Interviewer: What is the target, and where is its site?

Designer: It is the Tol-pal system protein YbgF, from Hyphomicrobiales. The site is a mostly helical surface with a short loop, mixing hydrophobic, polar and charged side chains. All structures and binding outcomes here are computed predictions, not measurements.

Interviewer: The target sequence is: MATLPPGGGPKDQYDLGYGYVLRKDYPLAEQTFRDFLRRYPGDRLALDAQYWLGESLFLQKNFREAADAFLVLTQKAGTNPKGADAFLRLGQSLAALNQKDMACASFAQVGARYPRASVNVKQAVEREQKRVHCL

The starting binder, an antibody Fv, is: VH: EVQLVESGGGLVQPGGSLKLSCAASGFTSTDDTINWVRQAPGKGLEWVARIFNYLFNYDTYYADSVKDRFTISRDDSKNTAYLQMNNLKTEDTAVYYCAREAFLRPRQFEYWGQGTLVTVSS VL: QTVVTQEPSLTVSPGGTVTLTCGSSTGAVTEDNYPNWVQQKPGQAPRGLIGSTDKKFSGTPARFSGSLLGGKAALTLSGVQPEDEAEYYCLLYYDGIGVFGGGTKLTVL

How are the residues named?

Designer: Binder residues carry VH or VL, and the rest are the target's. Numbering is sequential along each chain, with no antibody scheme.

Interviewer: Should I expect VH L55I to boost binding?

Designer: No, expect a decline. VH L55, in CDR-H2, rests against F87, L90, M102 and S106, with a backbone hydrogen bond to Q109. Isoleucine branches closer to the backbone and may fit this arrangement poorly, but no reliable pose emerges to show it. The start remains the running best.

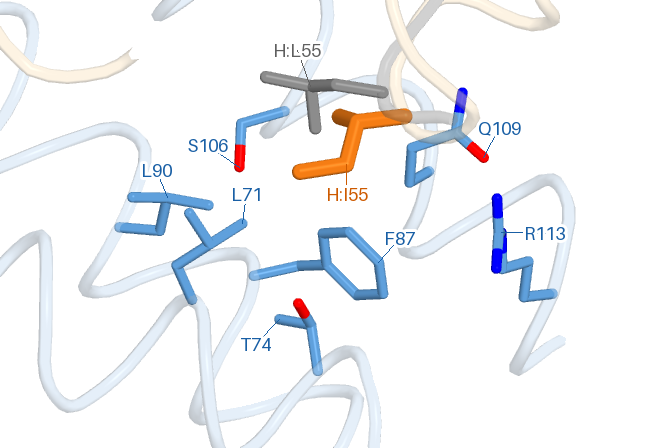
VH L55I near F87, L90 and Q109, with the old side chain gray, the new one orange and target residues blue. Throughout, dashed lines are the polar contacts of just the one model drawn; the discussion ignores those that don't recur across predictions.

Interviewer: Does VH L104E/P106Y make this a better binder?

Designer: No, a worse one is predicted. In CDR-H3, VH L104 lies against R64 and L97, and VH P106 against Q99 and M102. The variant cannot be placed with confidence. Charging a packing residue or swapping a rigid proline for a bulky ring could each be responsible.

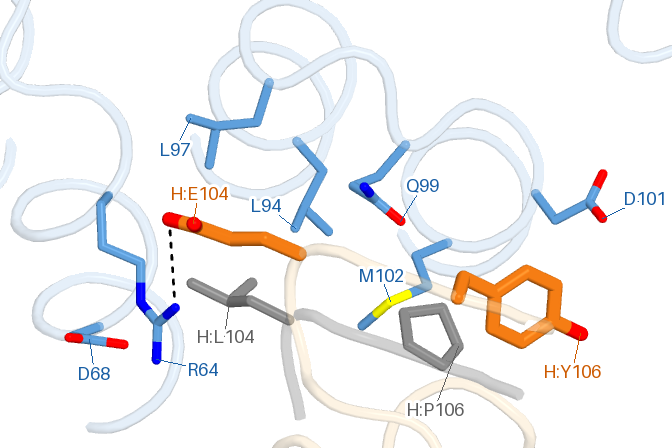
VH L104E/P106Y with target residues R64, L97, Q99 and M102.

Interviewer: Summarise the binding consequence of VH N53M/VL Y34H.

Designer: Enhanced binding is predicted, and both changes carry forward. VH N53 has no stable contact, whereas methionine reaches M102, plausibly adding hydrophobic packing. In CDR-L1, VL Y34 only grazes D101, and histidine holds no contact. Elsewhere, VH Y54 trades L71 for T74, VH N57 gains a hydrogen bond to Q109, and VH P106 loses its packing against Q99. Neither change can take sole credit.

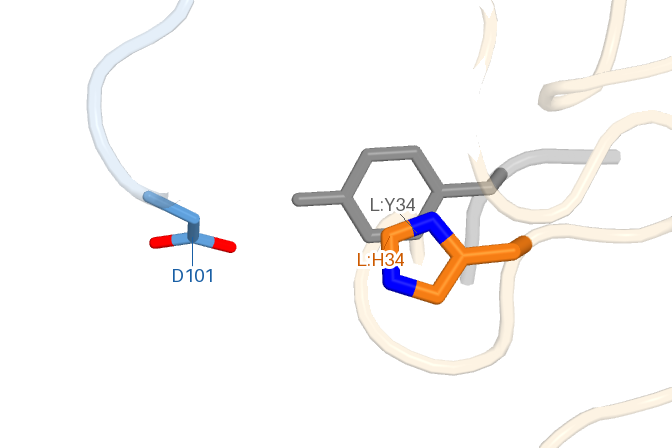
VL Y34H beside target residue D101.

Interviewer: How does VH Y54E/F103M compare with the running best in affinity?

Designer: It is predicted to fall far short. VH Y54 contacts T74, Q75, F87 and R113 through packing and hydrogen bonds, while VH F103, in CDR-H3, sits against L71 and M102. With both rings gone, there is no dependable pose. Lost aromatic packing at either position is a plausible cause.

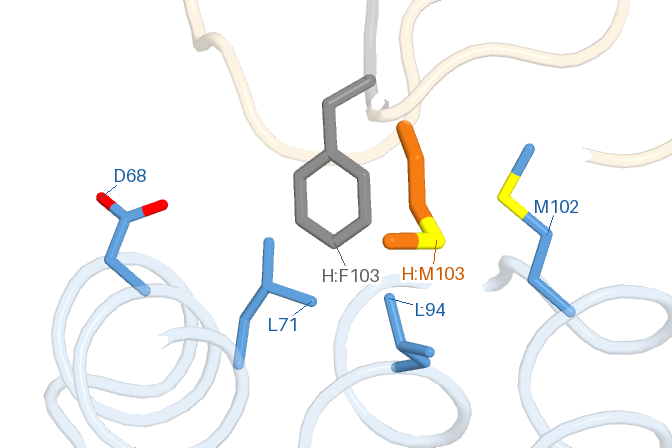
VH F103M among target residues D68, L71, L94 and M102.

Interviewer: Should I expect a boost from VH F56I/F103Y?

Designer: No, expect a steep decline. VH F56, in CDR-H2, covers M102 and A105, and VH F103 meets L71 and M102. The new placement is uncertain. Isoleucine removes a ring and tyrosine brings a hydroxyl to a greasy patch, so either might disturb the fit around M102.

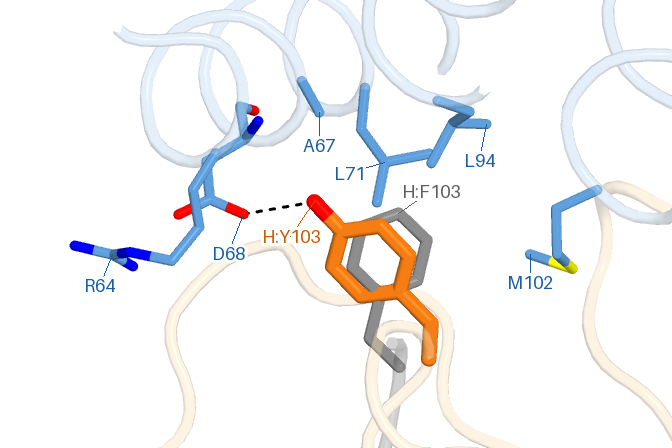
VH F103Y with target residues A67, D68, L71, L94 and M102.

Interviewer: Does VH F52L improve the binder?

Designer: Yes, the prediction says it does, and it joins the running best. Neither side chain at this CDR-H2 position keeps in touch with the target, so the contacts do not explain the gain.

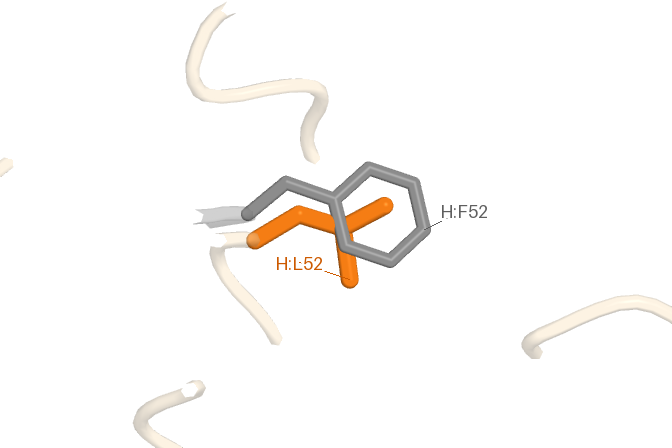
VH F52L, with no target residue close enough to draw.

Interviewer: Sum up the effect of VH L55Q/P106V.

Designer: Reduced binding is predicted. VH L55 lies against F87, M102, A105 and S106; glutamine, in a shifted pose, meets L71 and F87 and keeps the backbone bond to Q109. Valine loses the faint touch of VH P106 on Q99 and M102. New contacts include a salt bridge from VH R50 to D101, but VH M53 leaves M102 and VH Y54 leaves T74. The losses apparently outweigh the gains.

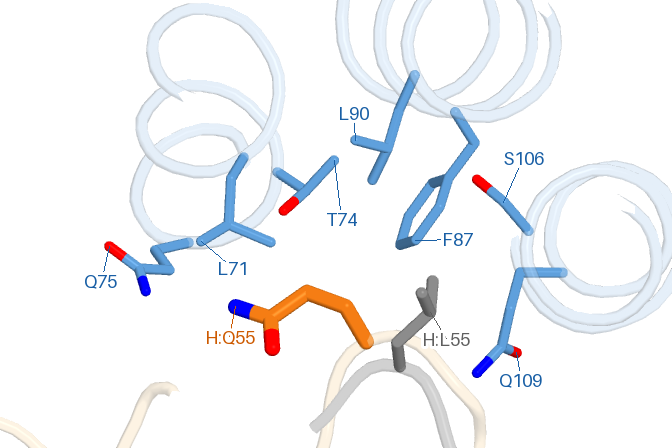
VH L55Q near target residues L71, F87, S106 and Q109.

Interviewer: How does VH R107K measure up to the running best?

Designer: It matches it closely in predicted affinity and is not kept. Both side chains are positive, and neither engages the target steadily from this CDR-H3 position. VH R105 also comes near the like-charged R64, with no evident net cost.

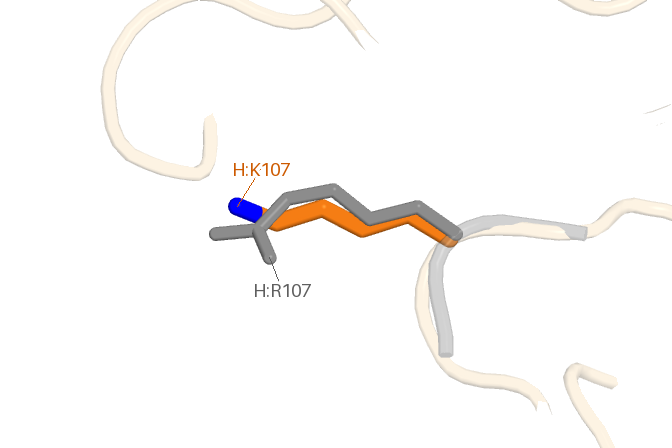
VH R107K, with no target residue within drawing range.

Interviewer: Is VH M53T/Y54D likely to boost binding?

Designer: No, expect no change, so the running best stands. Threonine gives up the contact with M102. Aspartate loses the tyrosine's packing against T74, Q75 and R113 but forms a salt bridge with R113, while VH N57 loses its hydrogen bond there. The charge pair may offset the lost packing.

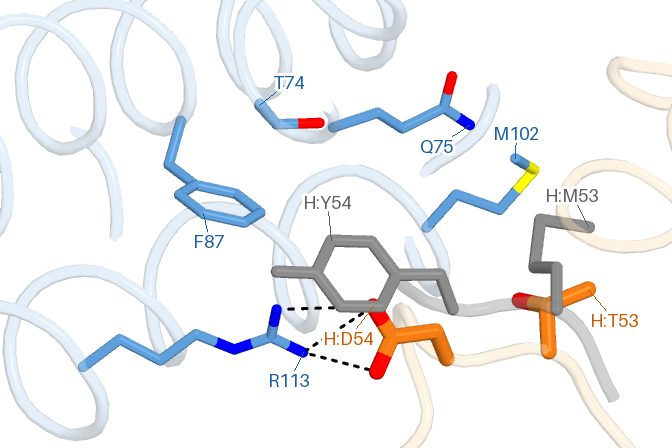
VH M53T/Y54D with target residues T74, Q75, M102 and R113.

Interviewer: Does VH F56I alone make a better binder?

Designer: No, a far worse one is predicted. The phenylalanine presses against D101, M102 and A105, whereas isoleucine finds no lasting contact. Neighbouring VH L55 also moves from A105 to L90. This step isolates the position and suggests that hydrophobicity is not enough without the ring's reach and flat face.

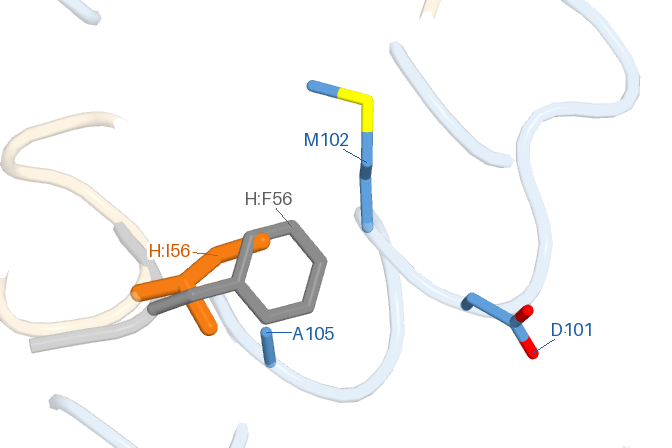
VH F56I beside target residues D101, M102 and A105.

Interviewer: Summarise what VH L55I/R107K does to binding.

Designer: Enhanced binding is predicted, making this the running best. The pose shifts. VH I55 keeps F87, exchanges M102, A105 and S106 for L71, and moves its backbone hydrogen bond from Q109 to R113. Unlike the arginine, VH K107 engages, with a hydrogen bond to Q99 and a salt bridge to D101. VH R50 also pairs with D101, VH D31 bonds to Q75 and VH F56 reaches L90, although VH M53 and VH Y54 give up contacts.

Earlier, the isoleucine alone is unfavorable in the starting design, and the lysine alone is neutral. The benefit therefore seems to depend on their combination or on the changes already kept.

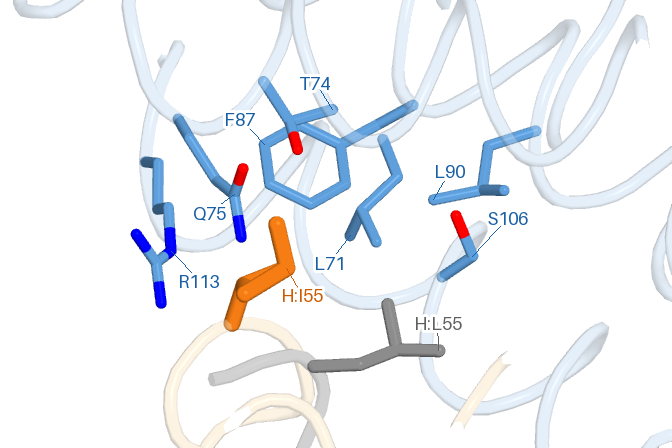
VH L55I among target residues L71, F87, L90 and R113.

Interviewer: How does VH I55N/VL E31A compare in affinity?

Designer: It is predicted to match the running best and is not adopted. Asparagine keeps L71 and loses F87 and the backbone bond to R113, but hydrogen bonds to T74 and Q75, which may compensate. Alanine removes only the glancing contact of VL E31, in CDR-L1, with N98.

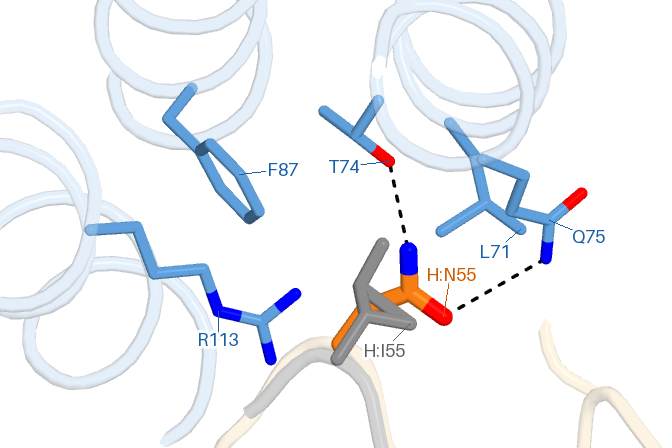
VH I55N with target residues L71, T74, Q75 and F87.

Interviewer: Should I expect VH Y54T/I55R to strengthen binding?

Designer: No, expect a large decline. Threonine preserves the backbone bond of VH Y54 to R113. Arginine lies along L71, T74 and Q75, losing F87 and its own backbone bond without the hydrogen bonds asparagine makes. Positive charge near R113 may be unwelcome, though the missing tyrosine could also matter.

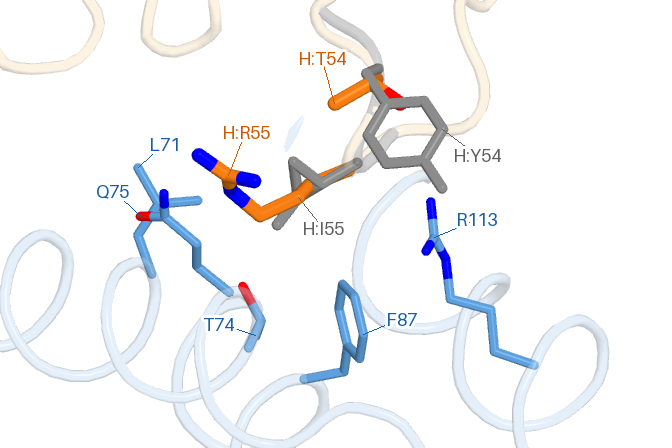
VH Y54T/I55R near target residues L71, T74, Q75 and R113.

Interviewer: Does VH K107E make it a better binder?

Designer: No, a much worse one is predicted. Lysine's bonds to Q99 and D101 vanish, and glutamate finds no partner. Nearby contacts rearrange: VH L104 moves from D68 to L97, VH P106 leaves Q99, and VH R105 gains a salt bridge with D68. The likely cause of the drop is replacing attraction to D101 with a like charge.

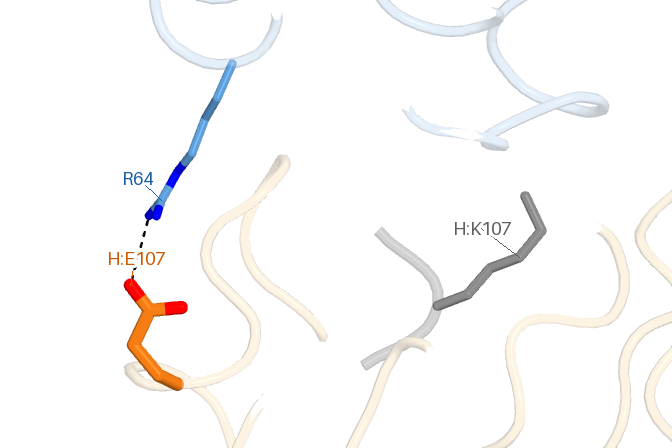
VH K107E with target residue R64, the old binder laid onto the new pose.

Interviewer: What is the binding consequence of VH F56L/F103V?

Designer: Greatly reduced binding is predicted. In the running best, VH F56 nestles among L90, L94, M102, A105 and S106, and VH F103 among A67, L71, L94 and M102. The variant has no trustworthy pose. Smaller aliphatic side chains probably underfill this surface, though their shares cannot be separated.

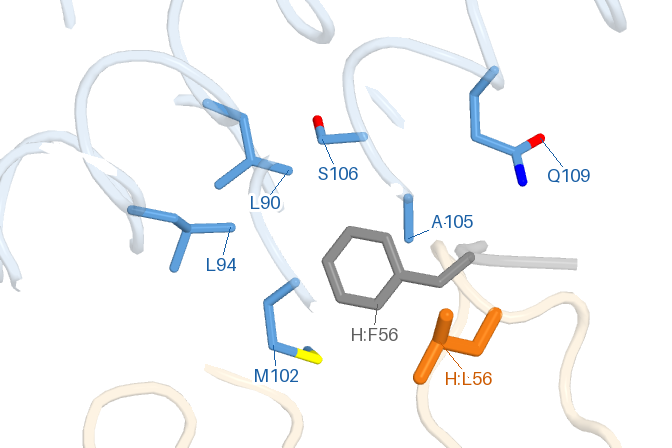
VH F56L among target residues L90, L94, M102, A105 and S106.

Interviewer: Where does VH Y54A/F103I stand against the running best?

Designer: It falls far short in predicted affinity. Alanine retains the backbone bond to R113. Isoleucine keeps L71 and M102 but misses A67 and L94, while VH M53 loses L71 and VH F56 loses L94. That suggests a loosened hydrophobic centre, without excluding a cost from removing the tyrosine.

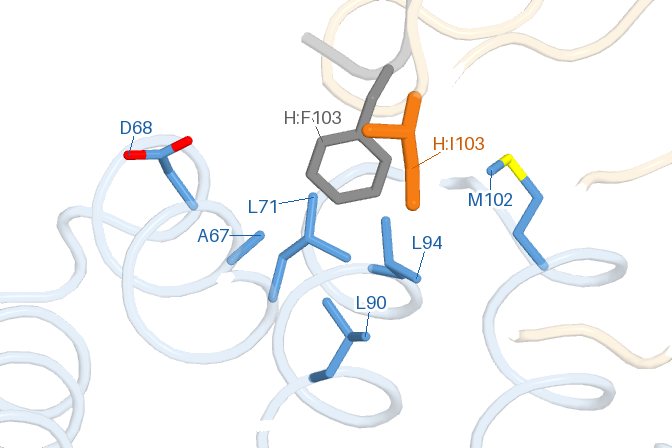
VH F103I with target residues A67, L71, L94 and M102.

Interviewer: Which design is best overall?

Designer: The one carrying VH F52L/N53M/L55I/R107K and VL Y34H, predicted to bind far better than the start, with a confidently modelled interface. Its sequence is: VH: EVQLVESGGGLVQPGGSLKLSCAASGFTSTDDTINWVRQAPGKGLEWVARILMYIFNYDTYYADSVKDRFTISRDDSKNTAYLQMNNLKTEDTAVYYCAREAFLRPKQFEYWGQGTLVTVSS VL: QTVVTQEPSLTVSPGGTVTLTCGSSTGAVTEDNHPNWVQQKPGQAPRGLIGSTDKKFSGTPARFSGSLLGGKAALTLSGVQPEDEAEYYCLLYYDGIGVFGGGTKLTVL

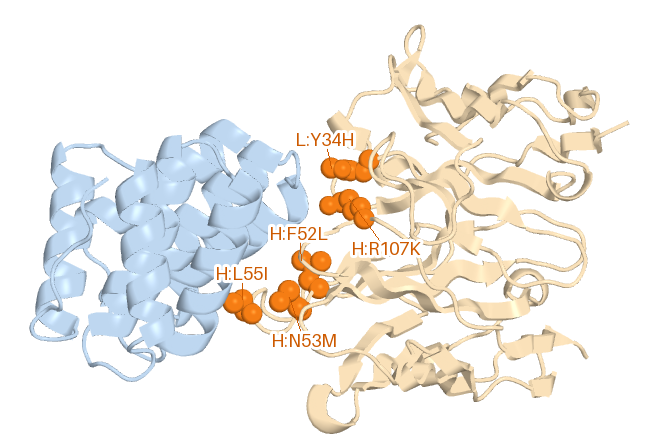
The whole final complex, target pale blue and binder pale orange, with side chains that differ from the start as orange spheres.

Interviewer: What does this target want from a binder?

Designer: The predictions favor phenylalanines at VH 56 and VH 103, covering the hydrophobic patch around L71, L90, L94 and M102. The evidence is firmer for VH F56, since VH F103 never changes alone. Beside them, VH M53 meets L71, and VH I55 meets L71 and F87. This edge appears to tolerate polar residues that find partners, such as aspartate at VH 54 or asparagine at VH 55. Leucine is favored over phenylalanine at VH 52, despite having no steady contact.

Around that centre, the predictions favor complementary charges and hydrogen bonds: VH K107 and VH R50 with D101, VL D95 with K100, VH D31 with Q75, and VL H34, in the final pose, with N98 and Q99. They argue against shrinking the central rings, against an acid at VH 107 and, less certainly, against arginine at VH 55.